Designing a minibinder for a Penicillium MAPEG protein

The target is a membrane-associated, eicosanoid/glutathione metabolism (MAPEG) protein from Penicillium.

Target sequence: MSALLTTLGLRAAPGQVAANHASALLVVNWFFAYILTSPRGAKIRLGLDHNVNPREDLTTYGEAAVQSGKITRRALDQLKRQTSAHANVQEGFTLFVAAILVSLYAGLPNETINTIGVWYSVSRVAYHLFYVKIETHSLSFLRSAAWWSGNISCLYALVQASKKL

Starting binder sequence: YSEDEYDDAFIRYMASQFAALASLFGEEEAKLIRELGAFWMRVFGDLSDDQVERFLEYFEEFLEELQ

The two are predicted to dock like this:
């Protein structure tokens, strides 16, 4: 456990300064926001990937595929949720970039920056999985909580940075 | 097209993306990305053990090609 905390830069080894993982955290979160959460893979799996007009994949082609019996309504609905969650994660990445860059500029400790990055990353992964995989309305507050946990990590960073600016 | 052919295309696509990410990092990080990719594909992609093994085979092929 303590070796993992040191490797992630959440705790410095005795007599050492924690590594700065800001760049790696930005790359990984970009991959998550733009590639990993993209509906493109799911569209390929459902045979709905049309390069000419991707926006029609969910409306025109998706509805036709359901009506012809090629895919289920449940599969199309999950794809729509994934598409919406993906758009939200892409939009939220901008706040994360700002939070990390401002924290670096303000000179926040590396441990703090790494903690914010891990906190944000876990929150966005949870958000995506809750949005896409959970179909129960009573559990919708979990995805809202995960989303706001990610927002709070960024706002916390900006507030801490403001104290040093 | 069979369901297996679409599943294979999905697995290849995802493996290429994770391999591209892993190619940007060192060997230790690439090992972590490999395991995270397998976990993601099993949990989010609902892949069977055999399909995850195919994912990892494609990942290694793509990563080798990128290096």
């Amino acid at each position: 456990m303590s070796a993992l905390l040191t490797t992630l830069g959440l705790r410095a080894a005795p007599g050492q300064v924690a590594a700065n993982h800001a760049s790696a955290l930005l790359v990984v979160n970009w991959f998550f926001a733009y590639i990993l959460t993209s509906p493109r893979g799911a569209k390929i799996r459902l045979g709905l990937d049309h390069n000419v007009n991707p926006r029609e994949d969910l409306t025109t082609y998706g509805e036709a595929a359901v009506q012809s019996g090629k895919i289920t309504r449940r599969a199309l609905d999950q794809l729509k949720r994934q598409t919406s969650a993906h758009a939200n994660v892409q939009e939220g990445f901008t706040l994360f970039v700002a939070a990390i860059l401002v924290s670096l500029y303000a000179g926040l400790p590396n441990e703090t920056i790494n903690t914010i990055g891990v906190w944000y990353s876990v929150s966005r992964v949870a958000y995506h999985l809750f949005y896409v995989k959970i179909e129960t309305h009573s559990l919708s507050f979990l995805r809202s909580a995960a989303w706001w946990s990610g927002n709070i990590s960024c706002l916390y960073a900006l507030v801490q940075a403001s104290k040093k600016l | 097209y069979s369901e297996d052919e679409y599943d294979d295309a999905f697995i290849r696509y995802m493996a290429s993306q994770f391999a591209a990410l892993a190619s940007l990092f060192g060997e230790e990080e690439a090992k972590l990305i490999r395991e995270l990719g397998a976990f993601w594909m099993r949990v989010f992609g609902d892949l069977s053990d055999d399909q995850v093994e195919r994912f990892l085979e494609y990942f290694e092929e793509f990563l080798e090609e990128l290096q």

All structures here are generated by a model, and the effects on binding are predicted from them rather than measured.

Does Glu3Gln, in the binder's first helix, give the target a stronger partner than the starting design? Prediction: Yes, a stronger partner. The glutamate has no steady contact with the target, while the glutamine hydrogen bonds to the backbone of target Arg45. An amide can donate a hydrogen bond where a carboxylate cannot, which may explain the gain. This variant becomes the reference, the best design so far, on which the next mutations are made.

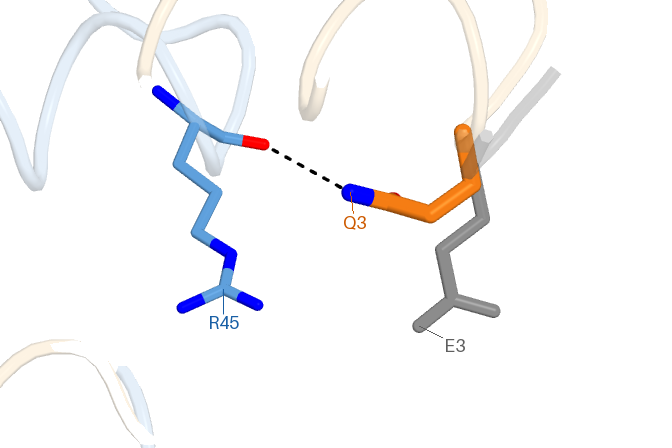
Glu3Gln beside target Arg45, with the old side chain in gray, the new one in orange and the target in blue. Throughout, dashed lines are the polar contacts of just the one model drawn; some don't hold up in repeat predictions, and the text doesn't count them.

In the model, do Val43Asp, Phe44Asn and Gly45Glu together tighten or loosen the complex? Prediction: Neither; it holds about as well, and the reference stays. At the end of the binder's second helix, positions 43 and 45 keep their backbone hydrogen bonds to target Lys133 and Arg45, respectively. Binder Asn44 still rests on target Leu129, trades packing against His128 for a hydrogen bond, and adds a backbone bond to Lys133. The individual effects could be small or could cancel.

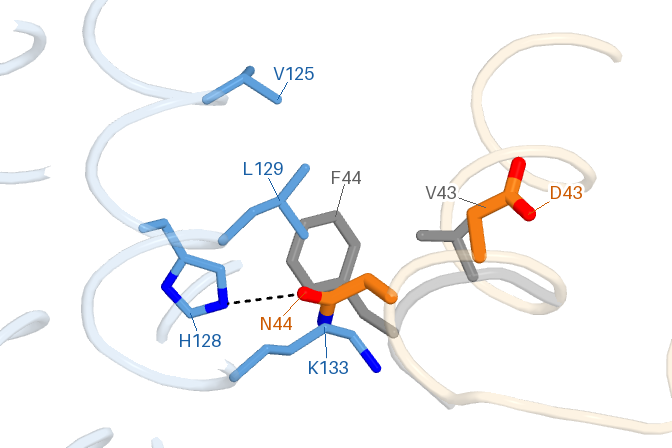
Phe44Asn and Val43Asp with target Val125, His128, Leu129 and Lys133.

Is the effect of Tyr6Asp on affinity enhancing, neutral or detrimental? Prediction: Detrimental. The tyrosine in the first helix lies against target Arg45 and Gly47. Aspartate keeps only the Arg45 contact, and the binder shifts position. A negative charge near that arginine seems a poor substitute for a broad ring.

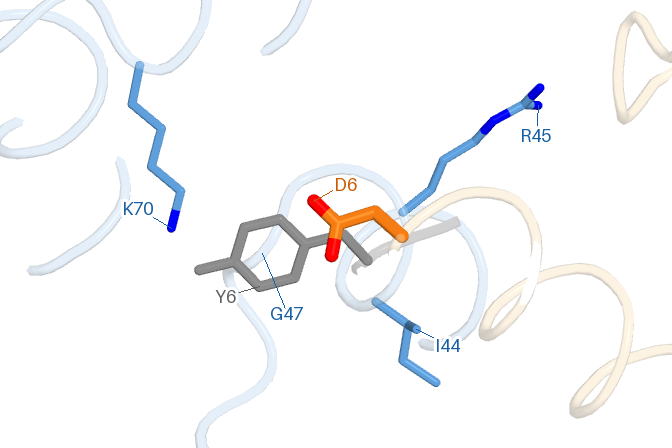
Tyr6Asp with target Ile44, Arg45, Gly47 and Lys70.

Is Leu47Lys likely to harm binding? Prediction: Yes, likely harmful. The leucine, in the loop after the second helix, only brushes target Arg45. Lysine puts a positive charge close to that arginine, and binder Asp7 loses its salt bridge to it. Repulsion and the broken pairing probably both contribute.

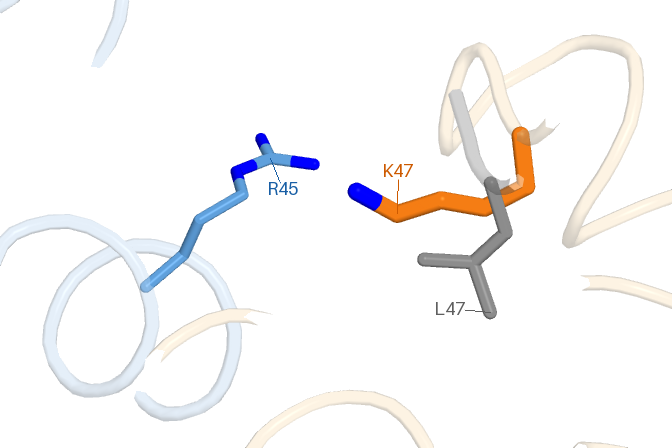
Leu47Lys beside target Arg45.

Does Trp40Ile make the binder a stronger partner than the reference? Prediction: No, a weaker one. From the second helix, the tryptophan spans target Phe32, Leu36 and His128, whereas isoleucine just grazes Leu36. Binder Phe25 also loses contact with target Ala24, and binder Phe44 with target His128. Binder Tyr6 gains packing and a hydrogen bond with target Lys70, but that apparently cannot make up for the missing indole ring.

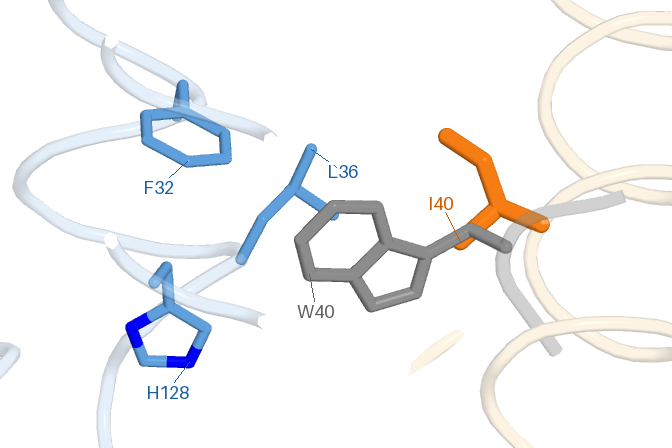
Trp40Ile with target Phe32, Leu36 and His128.

Does Gln3Asp tighten or loosen the modelled complex? Prediction: It loosens the complex. The hydrogen bond to the backbone of target Arg45 disappears, and aspartate finds no lasting contact in its place. Both acidic residues tried here fall behind glutamine, supporting the idea that this position benefits from a hydrogen bond donor.

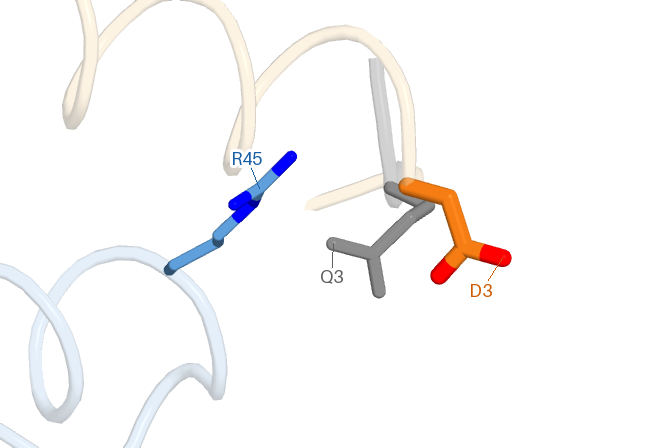
Gln3Asp beside target Arg45.

Taken together, are Asp7Tyr, Leu21Val and Val43Arg enhancing, neutral or detrimental for affinity? Prediction: Strongly detrimental. Binder Tyr7 lies against target Arg45 where the aspartate formed a salt bridge, and binder Val21 still meets target Phe31. Binder position 43 loses its backbone hydrogen bond to target Lys133, with the arginine only skimming that residue and Leu129. Target Arg45 gains a salt bridge to binder Asp46 but loses its bond to binder Gln3. This rearrangement is a plausible cause, though no single mutation can be blamed.

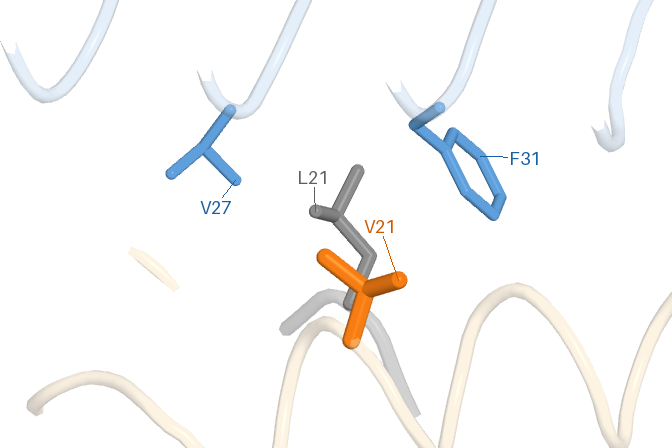
Leu21Val with target Val27 and Phe31.

Is Val43Tyr likely to be harmful to binding? Prediction: No, likely neutral. The backbone hydrogen bond to target Lys133 gives way to a glancing contact with the same residue. That bond therefore seems dispensable, and the larger ring finds little to hold. The reference keeps its valine.

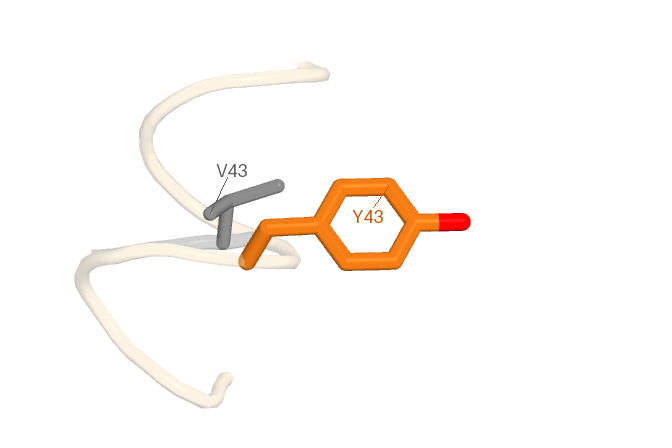
Val43Tyr on the binder, with no target residue near enough to be drawn.

Do Tyr13Ser, Met14Gln and Gln17Arg give the target a stronger partner? Prediction: No, a weaker one. Along the first helix, position 14 still has only a faint contact with target Leu36, and position 17 still lies on target Phe31 and Ile35. The clear change is at position 13, where tyrosine covers target Arg40, Gly41 and Ile44 and serine makes no stable contact. Losing that ring is the likeliest cause, although it is not tested alone.

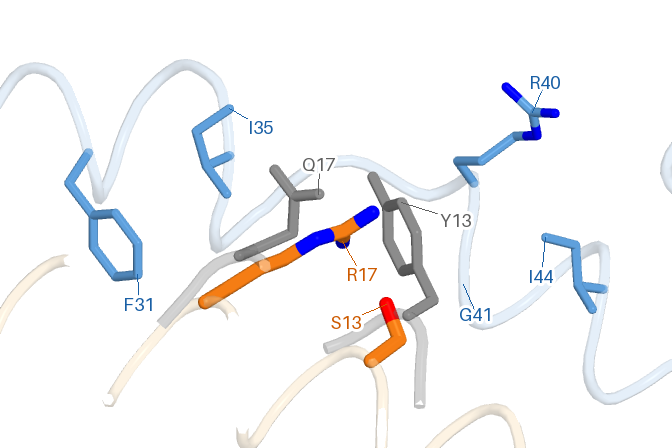
Gln17Arg and Tyr13Ser with target Phe31, Ile35, Arg40, Gly41 and Ile44.

In the model, does Gly45Ser tighten or loosen the complex? Prediction: It loosens the complex. The glycine ending the second helix makes a backbone hydrogen bond to target Arg45. Serine loses it, and the binder sits differently on the target. Glutamate keeps this bond in the earlier combined variant, so a simple lack of room for a side chain does not explain the result.

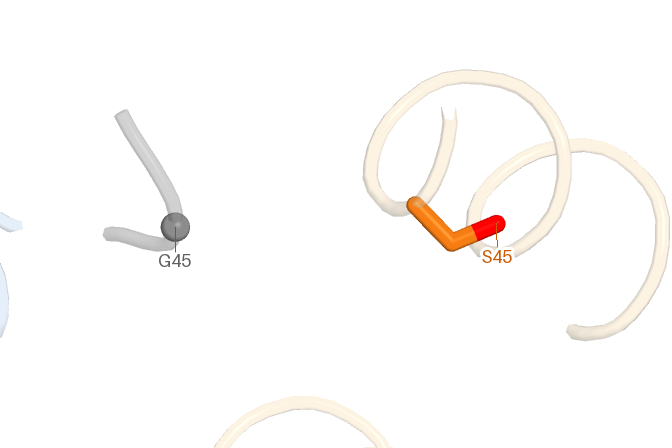
Gly45Ser, with the old binder laid onto the new pose and no target residue close enough to show.

How does Trp40Gly affect affinity: is it enhancing, neutral or detrimental? Prediction: Strongly detrimental. Without a side chain, this position loses its hold on target Phe32, Leu36 and His128. The predicted loss is larger than with isoleucine, suggesting that this largely hydrophobic patch rewards a side chain big enough to cover it.

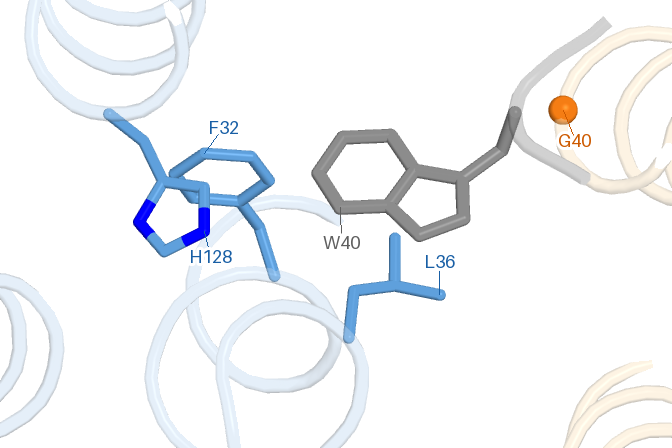
Trp40Gly with target Phe32, Leu36 and His128.

Are Tyr6Trp, Phe18Tyr and Phe44Leu together likely to harm binding? Prediction: Yes, likely very harmful. Binder Trp6 still meets target Arg45 and Gly47, and binder Tyr18 still meets target Phe31 and Leu36. Binder Leu44 leaves target His128 but keeps Leu129, adding contact with Val132 and a backbone hydrogen bond to Lys133. These contacts do not explain so large a drop. A hydroxyl among hydrophobic neighbours at binder position 18 is one possible cost.

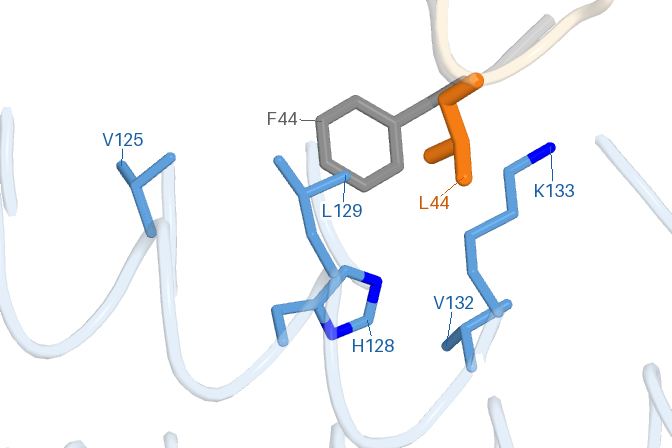
Phe44Leu with target Val125, His128, Leu129, Val132 and Lys133.

Do Ala9Met, Phe10Leu and Asp46Arg make a stronger partner than the reference? Prediction: No, a much weaker one. In the first helix, Met9 settles against target Ile44, which alanine hardly reaches, and Leu10 keeps the contacts with target Gly41 and Arg45. In the binder's loop, Asp46Arg replaces a salt bridge to target Lys133 with neighbouring positive charges. That reversal is a natural suspect, though the smaller side chain at position 10 may also matter.

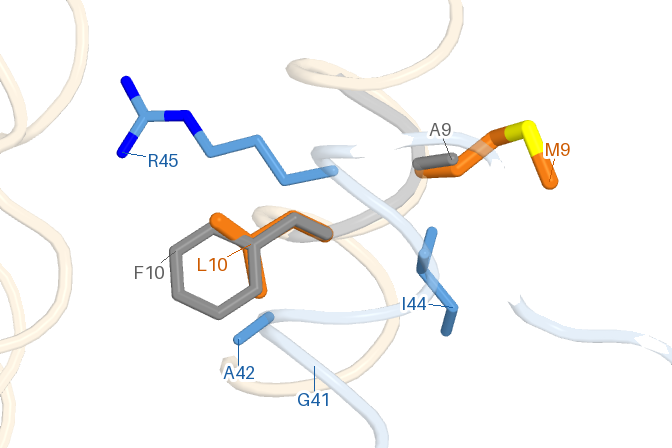
Phe10Leu and Ala9Met with target Gly41, Ala42, Ile44 and Arg45.

Do Phe10Lys, Leu21Phe and Gln51Glu tighten or loosen the modelled complex? Prediction: They loosen it greatly. In the reference, binder Phe10 lies on target Gly41 and Arg45, binder Leu21 meets target Phe31, and Gln51 in the binder's third helix brushes target Arg45. The variant cannot be placed reliably on the target, so its contacts are unknown. Swapping a ring for a positive charge beside Arg45 could be costly, but that is a guess from chemistry.

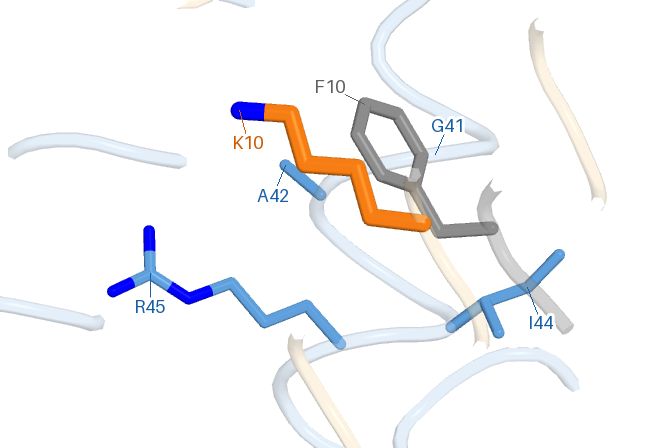
Phe10Lys with target Gly41, Ala42, Ile44 and Arg45.

Is Phe44Asn on its own enhancing, neutral or detrimental for affinity? Prediction: Enhancing. Phenylalanine presses against target His128 and Leu129. Asparagine keeps the Leu129 contact, hydrogen bonds to His128 and adds a backbone hydrogen bond to target Lys133. A small amide seems to suit the polar histidine better than a ring does. The earlier neutral result now suggests that Val43Asp, Gly45Glu or both offset this gain. Asn44 joins Gln3 in the new reference.

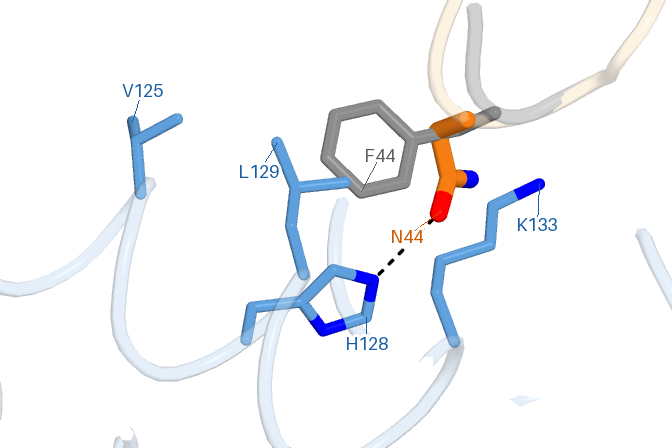
Phe44Asn with target Val125, His128, Leu129 and Lys133.

Is Ala9Gln likely to harm binding? Prediction: No, likely neutral. Alanine and glutamine both make only marginal contact with target Ile44, so the longer polar side chain appears to add little. The reference is unchanged.

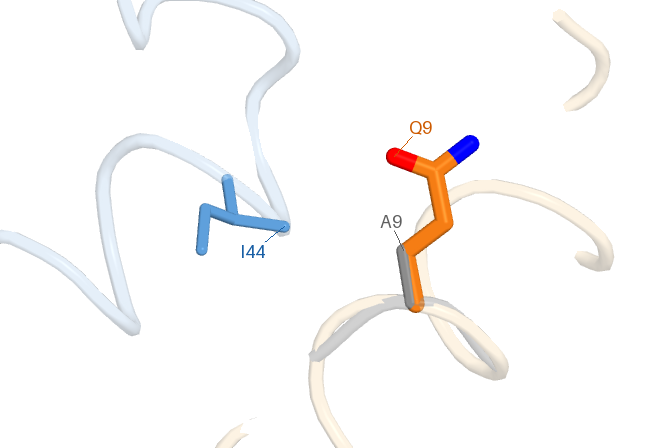
Ala9Gln beside target Ile44.

Does Phe10Ser give the target a stronger partner? Prediction: No, a weaker one. In place of the ring lying over target Gly41 and Arg45, serine hydrogen bonds to the Gly41 backbone and touches Ile44 and Arg45. Binder Asp7 gains packing against target Arg45, and binder Trp40 gains contact with target Leu129 and a hydrogen bond to the Leu36 backbone. Meanwhile, binder Phe25 loses target Ala24, and binder Asn44 loses target Leu129. The new interactions seem to be worth less than the packing they replace.

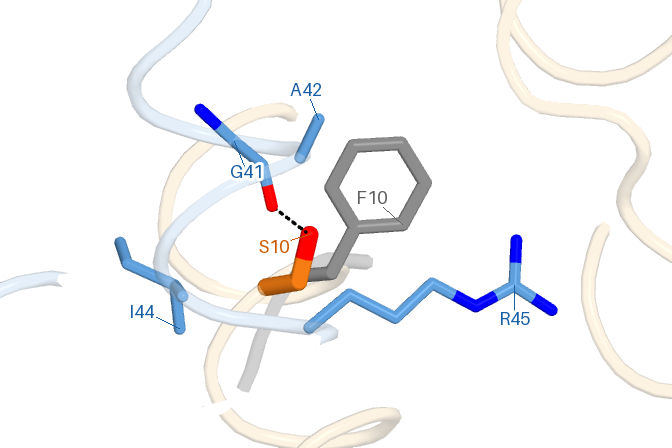
Phe10Ser with target Gly41, Ala42, Ile44 and Arg45.

In the model, do Gln17Lys, Phe39Trp and Gly45Asp tighten or loosen the complex? Prediction: They tighten the complex. Binder Lys17 lies on target Phe31 and Ile35 as glutamine does, and binder Asp45 keeps the backbone hydrogen bond to target Arg45. In the second helix, Trp39 reaches target Val125, whereas phenylalanine has no steady contact. The extra packing may help, as may a negative charge near Arg45, but the contributions cannot be separated. All three mutations enter the reference.

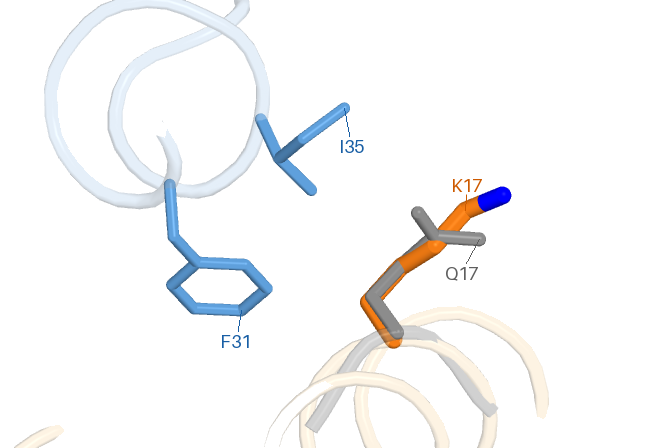
Gln17Lys with target Phe31 and Ile35.

Is the effect of Ala9Leu on affinity enhancing, neutral or detrimental? Prediction: Neutral. Like alanine, leucine only grazes target Ile44. A hydrophobic side chain does no more here than glutamine, which suggests a position at the rim of the interface. The reference keeps alanine.

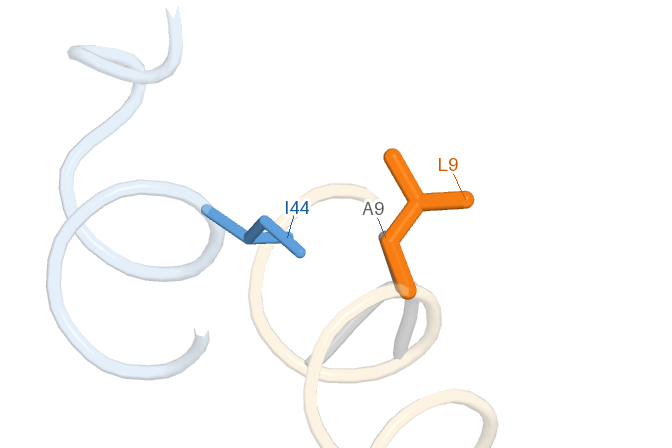
Ala9Leu beside target Ile44.

The best design overall carries Glu3Gln, Gln17Lys, Phe39Trp, Phe44Asn and Gly45Asp. It is predicted to bind far better than the starting design, and its interface is modelled with confidence.

Final binder sequence: YSQDEYDDAFIRYMASKFAALASLFGEEEAKLIRELGAWWMRVNDDLSDDQVERFLEYFEEFLEELQ

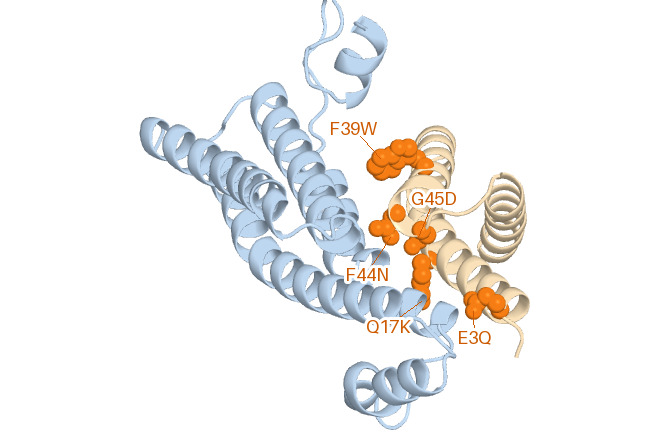
The whole final complex, with the target in pale blue, the binder in pale orange and the side chains that differ from the start as orange spheres.

The predictions favor a binder that surrounds target Arg45 with complementary groups. On the binder, that means a hydrogen bond donor at Gln3, aromatic rings at Tyr6 and Phe10, a salt bridge from Asp7 and a backbone hydrogen bond from position 45. Binder Tyr13 extends the aromatic surface over target Arg40, Gly41 and Ile44.

On the target's hydrophobic surface, they favor broad packing. The clearest case is binder Trp40, which spans target Phe32, Leu36 and His128. Binder Lys17, Phe18 and Leu21 gather around target Phe31, binder Phe25 covers target Ala24 and Val27, and binder Trp39 reaches target Val125, though none of these is tested by a lone mutation. Near target His128 and Lys133, the favored binder residues are polar: a hydrogen bonding Asn44 and an acidic Asp46.

Binder positions 9 and 43 tolerate the single mutations tried, with no predicted gain. The predictions argue against small replacements for the binder's rings at 6, 10, 40 and probably 13, against an acid at 3, and against serine at 45. They also disfavor positive charge in the binder's loop, at position 47 and probably 46, where it faces target Arg45 or Lys133.